# Substitutions in a minibinder against a DUF2490 domain-containing protein

The target was a DUF2490 domain-containing protein from Flavobacteriaceae.

Target sequence: MKKRYAFLVICLLAISVSFGQNRYQVGTLPTLNISKSLNNNWQLNFKSEFRQLFKEGITNSTQNSGYDYVHTDAAFVVSKKVGLNNKLAGGFLLRFTNKDVIKRSIQQFTIINTLSNYRLGHRFASDQTFESDQDMQLRLRYRLTFDLPLNGQTVDAQEWYFKISNEYLNIFESKDYDLELRLSPTLGYVFTDNNKLELGLEYRTNDFVNNNTRNRYWLTIGWYLSL

Starting binder: DDDNYFYGSKKSKGPFGYEDATKEDTIVLIIVESIFLADALQALLYYIKELKDGKDDKDWLLLNIGYHAAFSAFFAINLIMAIKQYEKHLENE

A model of the two together, with the target as the first chain:
Amino acid sequence: MKKRYAFLVICLLAISVSFGQNRYQVGTLPTLNISKSLNNNWQLNFKSEFRQLFKEGITNSTQNSGYDYVHTDAAFVVSKKVGLNNKLAGGFLLRFTNKDVIKRSIQQFTIINTLSNYRLGHRFASDQTFESDQDMQLRLRYRLTFDLPLNGQTVDAQEWYFKISNEYLNIFESKDYDLELRLSPTLGYVFTDNNKLELGLEYRTNDFVNNNTRNRYWLTIGWYLSL
Amino acid sequence: DDDNYFYGSKKSKGPFGYEDATKEDTIVLIIVESIFLADALQALLYYIKELKDGKDDKDWLLLNIGYHAAFSAFFAINLIMAIKQYEKHLENE
């Protein structure tokens, strides 16, 4: 049973790579995450992501190389545990660019299944992006995350963990539809109870359903602080 | 838009847990915080240049400058704290 599902995921990823032929970007996504657990079942999360681009172009054609700052995201999310393994969350994001204010409203529902020595996370999410003189963009998202402690059944200070995520995004804007897929393998390390680092790669592919494939390759550096 | 899977960790008392970090951990933290400081400073300088070039949305650019200045300061303070913790480890050798 489990080998069948792992094989399906691998096949879907192989199909995604086969479709990635035209536009591409390579860059980095350094991300600061700060969380605070309030009493009871409430949690506050802040995220700031700084996007840099190294290279972009069209496969087997002209390309631009060079370090460019792209934008900064600032997101705030409040979550509440609403069941033994379930959370509801809501929040917003501001995207800092030199042009217009870009804003996003965020809604999430998360289910976490903890097994003896690994965890599976399911996140259902929707977001709405607003930009001046453009129609609202709606995204309906599902993410599966596998989280594996590498030194026993939990991740304690000075221990490593492995995380891999696969996400599907249905993107609607006006009458247009797009499908985006994301694959994110990540190696994590817990410095202390309040401070951990994740280093990963993230592959994104979209617009293949419209014969205009874009592939994006990100080096991800996540810094997580708990207050 | 990411979930935080920070499970089961005991929260340290000092700011950001530096007092519990090992010598080797402080070296990695210095590197990471230098990267984030460089990123925030680059973004700050980018928006300062946009403001000096007379771009139209001045209030928005000032908000961007304020945000990135605040985080540049935040990362600089954290870098100093990591360096000081590293120096404490050297004194104990």

All structures and outcomes reported here were predicted by computation, and none was measured in a laboratory.

Round 1. Y7E/V32W changed the binder's loop residue Tyr7, which lay against target Ile112 and Arg119, and its helix 1 residue Val32, which met target Leu197 and Trp223. The pair was predicted to be strongly deleterious. No reliable binding mode emerged. Glutamate may have removed useful aromatic packing, or tryptophan may have crowded the helix, but neither was tested alone.

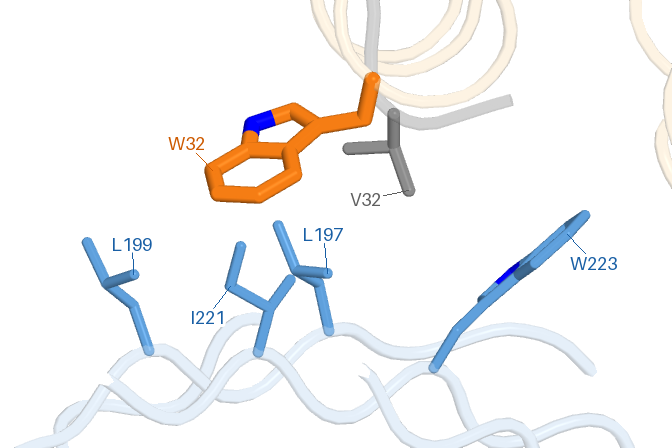
V32W laid onto the earlier design's pose, with the old side chain gray, the new one orange, and target Leu197, Leu199, Ile221 and Trp223 blue. In every panel, a dashed line is a polar contact in that particular model; the discussion ignores those that don't recur across predictions.

Round 2. W60Y, again made in the starting design, replaced a helix 2 tryptophan that touched target Phe96 and Val101 and hydrogen-bonded to the backbone of target Thr97. The predicted effect was large and deleterious. The binder could not be placed with confidence, perhaps because tyrosine did not reproduce the indole's contacts in this background.

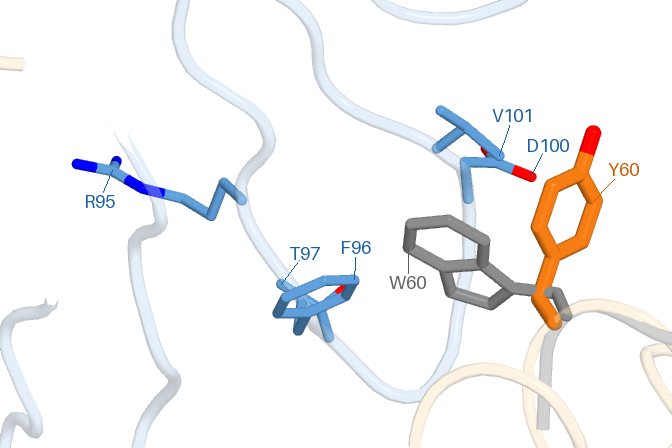
W60Y laid onto the earlier design's pose, near target Phe96, Thr97 and Val101.

Round 3. Binder Asp25, in helix 1, hydrogen-bonded to target Tyr189 and rested against that ring and target Phe191. D25I was predicted to be highly deleterious. The complex became uncertain, plausibly because the isoleucine side chain cannot accept a hydrogen bond from the tyrosine hydroxyl.

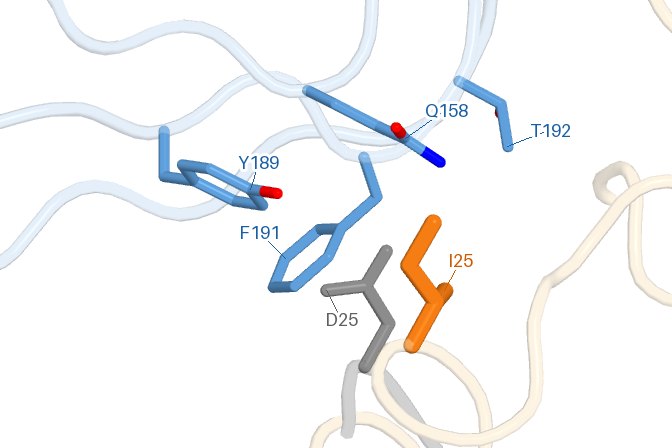
D25I beside target Gln158, Tyr189, Phe191 and Thr192.

Round 4. L63M exchanged a helix 2 leucine that leaned on target Phe96. The prediction was strongly deleterious. With no dependable structure, contacts could not explain so large an effect from a conservative substitution.

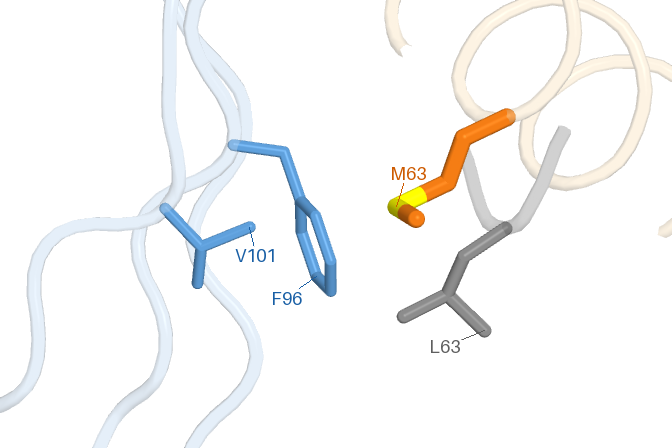
L63M with target Phe96 and Val101.

Round 5. K10F replaced a binder loop lysine that lay against target Asp193. It was predicted to be severely deleterious. The binder's position was left unresolved. A phenyl ring probably suited this acidic neighbor less well than a flexible, positively charged side chain.

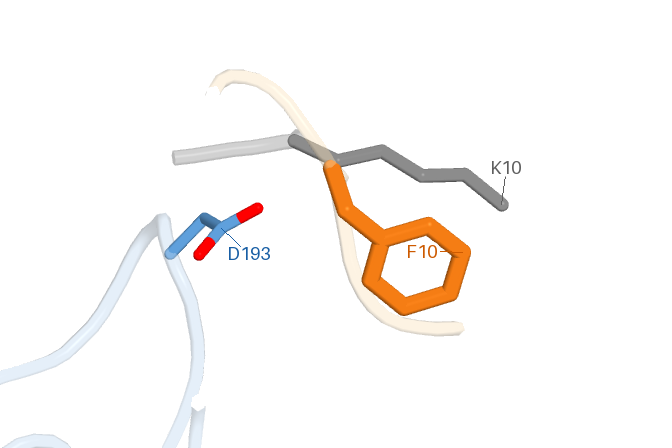
K10F next to target Asp193.

Round 6. L29V shortened a helix 1 side chain in contact with target Phe191. This was also predicted to be strongly deleterious, so the starting binder remained the best design so far. No trustworthy arrangement was found. Valine's shorter reach and lower helix propensity may both have contributed.

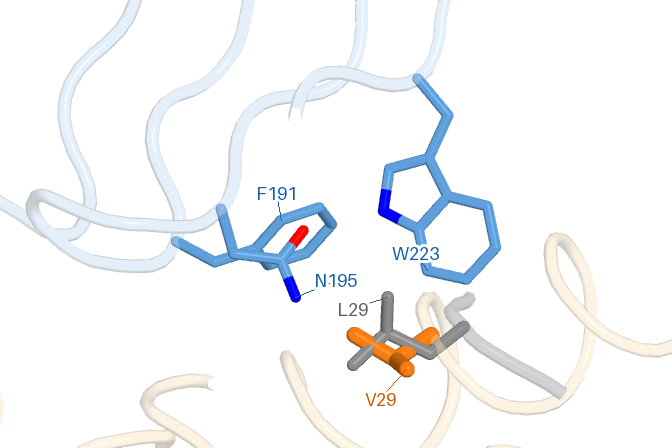
L29V near target Phe191, Asn195 and Trp223.

Round 7. N4D/E50K/F71L altered the binder's loop residue Asn4, hydrogen-bonded to target Ser35; its helix 1 Glu50, hydrogen-bonded to target Asn98; and its helix 2 Phe71, seated on target Leu32 and Phe46. The combination was predicted to be strongly beneficial and became the best design so far. Binder Asp4 formed a salt bridge with target Lys87, Lys50 touched target Asn98 without the hydrogen bond, and Leu71 met target Ser48 and Phe50. Binder Asp39 also gained a hydrogen bond to target Gln52, while binder Trp60 left target Phe96. The new charge pair or an easier fit for leucine could have helped, but no substitution could be credited individually.

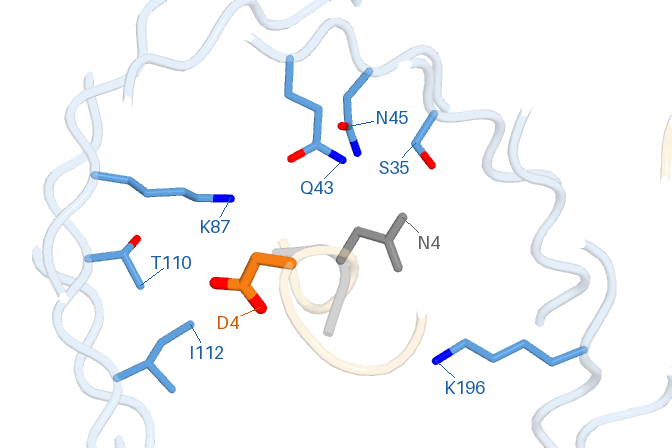
N4D with target residues including Ser35, Gln43, Asn45 and Lys87.

Round 8. Y5R/N64H/Y67F was added to the round 7 design. Binder Tyr5, in a loop, touched target Arg119 and Asp147. In helix 2, Asn64 contacted target Phe96 and Thr97, while Tyr67 lay on target Phe46, Ala74 and Phe96 and hydrogen-bonded to target Ser48. Predicted to be deleterious, the set was dropped. Binder Arg5 found no lasting partner, His64 kept the asparagine's contacts, and Phe67 kept the packing but lost the hydrogen bond. The losses at positions 5 and 67 were plausible causes, although the binder also shifted on the target.

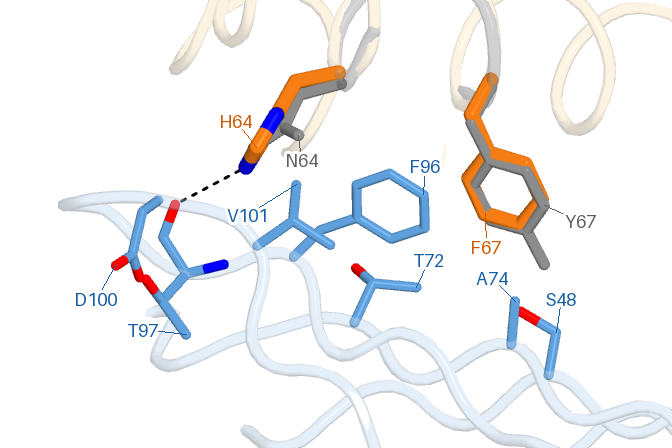
Y67F and N64H near target Ser48, Ala74, Phe96 and Thr97.

Round 9. L29H/Y46S/W60N replaced binder Leu29, on target Phe191; binder Tyr46, on target Tyr69 and Asn98; and binder Trp60, by then against the target loop from Asn98 to Asp100. The variant was predicted to be deleterious and was not kept. Binder His29 retained its packing and added a hydrogen bond to target Asn195, but Ser46 only grazed its former partners and Asn60 reached target Asp100 alone. Reduced packing, perhaps at position 46, may have outweighed the new bond.

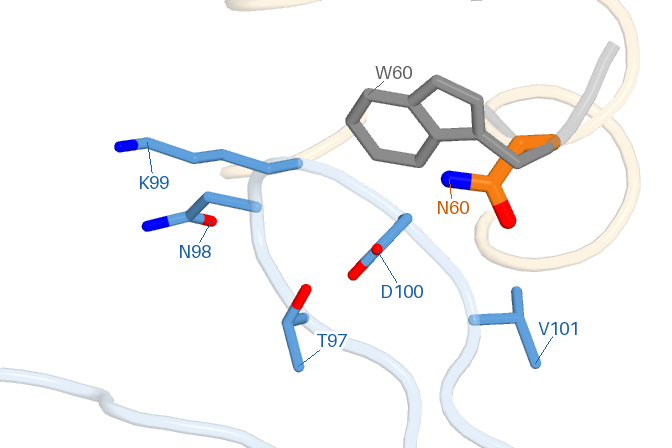
W60N beside the target segment from Thr97 to Val101.

Round 10. Y47F removed the hydroxyl of a helix 1 tyrosine that hydrogen-bonded to target Tyr69 and the backbone of target Phe96 and Thr97. The predicted effect was deleterious, leaving the round 7 design in place. The ring still lay against target Tyr69 and Thr97, which pointed to the missing hydrogen bonds as the likely cost.

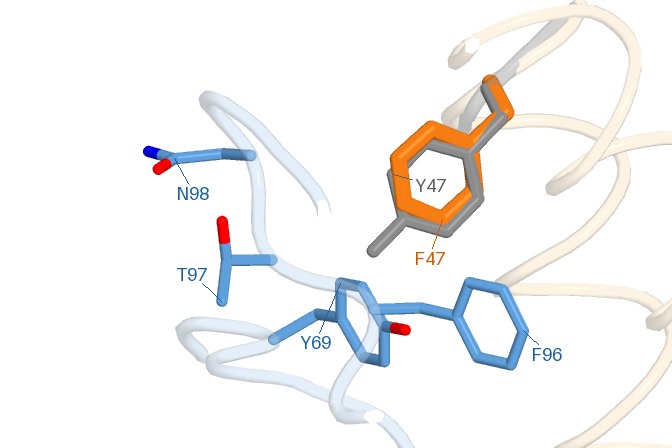
Y47F with target Tyr69, Phe96, Thr97 and Asn98.

Round 11. F6A/W60A truncated two binder aromatics. Phe6, in a loop, touched target Val155, Tyr161 and Lys196, while Trp60 lay along target Asn98 to Asp100 and hydrogen-bonded to the backbone of target Lys99. The pair was predicted to be beneficial and was carried forward. Binder Ala6 made no persistent contact and Ala60 touched only target Asp100, while binder Tyr47 and Asp56 gained contact with target Asn98. Removing bulk may have let neighboring residues settle, though the contacts did not clearly explain the gain. Given round 2, the need for Trp60 seemed to depend on the surrounding sequence or on its replacement.

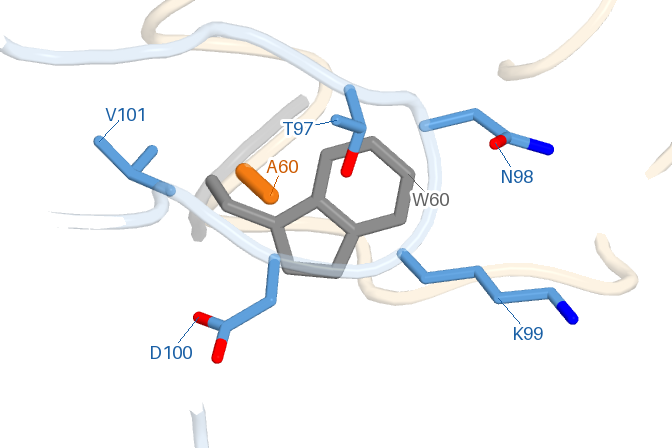
W60A beside target Thr97, Asn98, Lys99, Asp100 and Val101.

Round 12. G17N/L61G/Y67F changed the binder's loop residue Gly17, whose backbone hydrogen-bonded to target Asn194, and its helix 2 residues Leu61, against target Asn98, and Tyr67, hydrogen-bonded to target Ser48. Together they were predicted to be strongly deleterious and were discarded. Binder Asn17 and Gly61 held no stable contacts, Phe67 again lost the hydrogen bond, and Phe16 lost its interactions with target Asn195 and Leu225. Removing glycine may have distorted the loop, and introducing it may have loosened the helix.

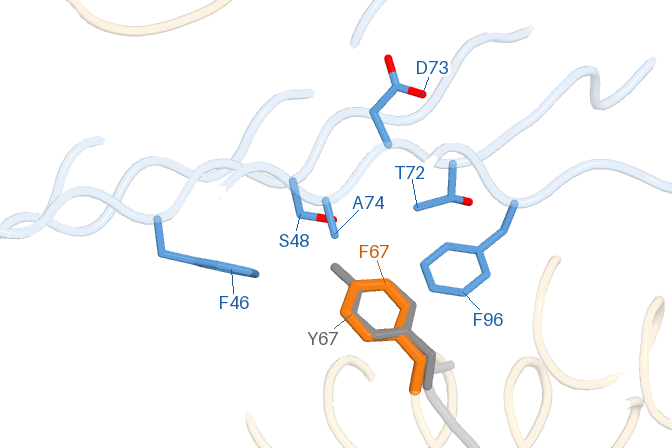
Y67F among target Phe46, Ser48, Ala74 and Phe96.

Round 13. E33A, made in the round 11 design, trimmed a helix 1 glutamate lying against target Trp223. It was predicted to be beneficial and gave a new best design so far. Binder Ala33 kept the contact, Leu29 and Val32 joined it on the same ring, and binder Phe36 reached target Ile221. A small, uncharged, helix-favoring residue probably let the helix sit closer to this hydrophobic patch.

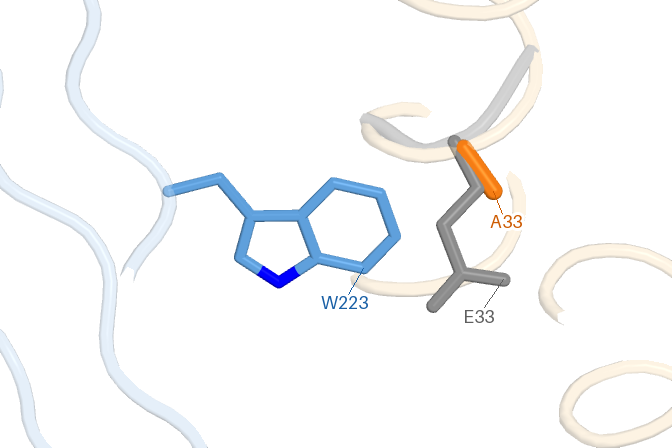
E33A against target Trp223.

Round 14. Binder Asp39, in helix 1, touched target Pro30 and Phe50 and hydrogen-bonded to target Gln52. D39S was predicted to be neutral and was not adopted. Serine lost contact with target Pro30 but kept the other interactions, suggesting that a small polar group sufficed without a charge.

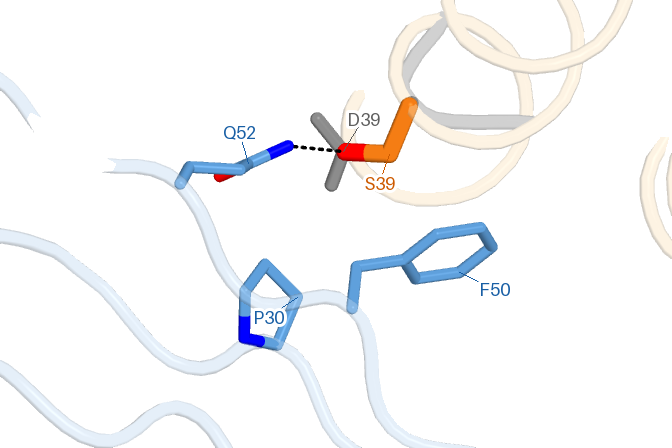
D39S with target Pro30, Phe50 and Gln52.

Round 15. Q42M/F75Y replaced binder Gln42 in helix 1, which hydrogen-bonded to target Tyr67 and touched target Tyr69, and binder Phe75 in helix 2, which met target Leu32, Phe50 and Trp223. Relative to the round 13 design, the pair was predicted to be deleterious. Binder Met42 lost the hydrogen bond and its contact with target Tyr69, and binder Tyr75 no longer touched target Phe50. Either the missing bond or a hydroxyl in nonpolar surroundings could have been responsible.

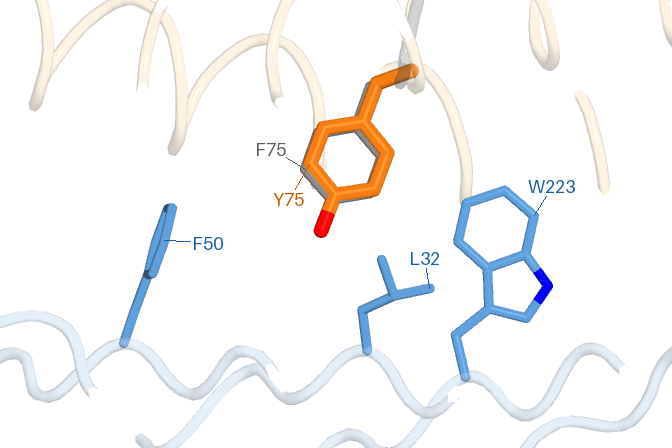
F75Y among target Leu32, Phe50 and Trp223.

The best design overall came from round 13 and carried N4D/F6A/E33A/E50K/W60A/F71L. Together these substitutions were predicted to be strongly beneficial relative to the start, and the interface was modelled with confidence.

Final binder: DDDDYAYGSKKSKGPFGYEDATKEDTIVLIIVASIFLADALQALLYYIKKLKDGKDDKDALLLNIGYHAALSAFFAINLIMAIKQYEKHLENE

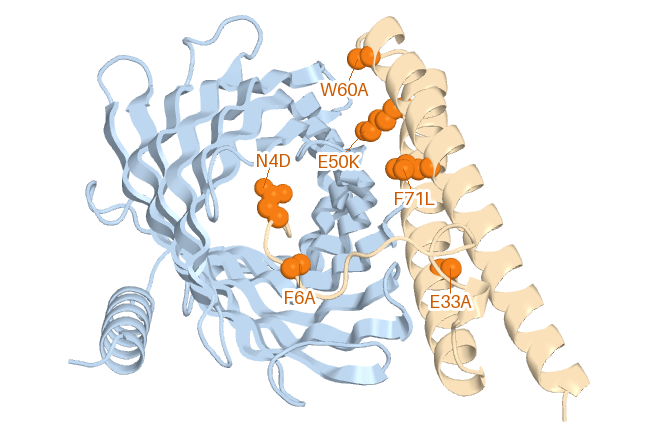
The final complex, with the target pale blue, the binder pale orange and side chains that differ from the start as orange spheres.

The predictions favored two helices presenting nonpolar side chains to the target's strands. Binder Val28, Leu29, Val32 and Phe36 covered the surface around target Phe191, Leu197 and Trp223, with alanine preferred to glutamate at binder position 33. Binder Leu63 and Tyr67 met target Phe96, while binder Leu71, Phe74 and Phe75 covered the patch around target Leu32 and Phe50. Among polar contacts, single substitutions supported the binder's Asp25 carboxylate and Tyr47 hydroxyl, and either aspartate or serine served at position 39. Support for the hydrogen bonds of binder Gln42 and Tyr67, and for its Asp4, Ala6, Lys50, Ala60 and Leu71, came only from combined substitutions.

The predictions disfavored the hydrophobic replacements tried at binder Lys10 and Asp25, the loss of the Tyr47 hydroxyl and, in the starting background, even conservative changes at Leu29, Trp60 and Leu63. Less directly, they argued against extra bulk at binder position 32, replacing Gly17 in its loop and placing glycine within helix 2.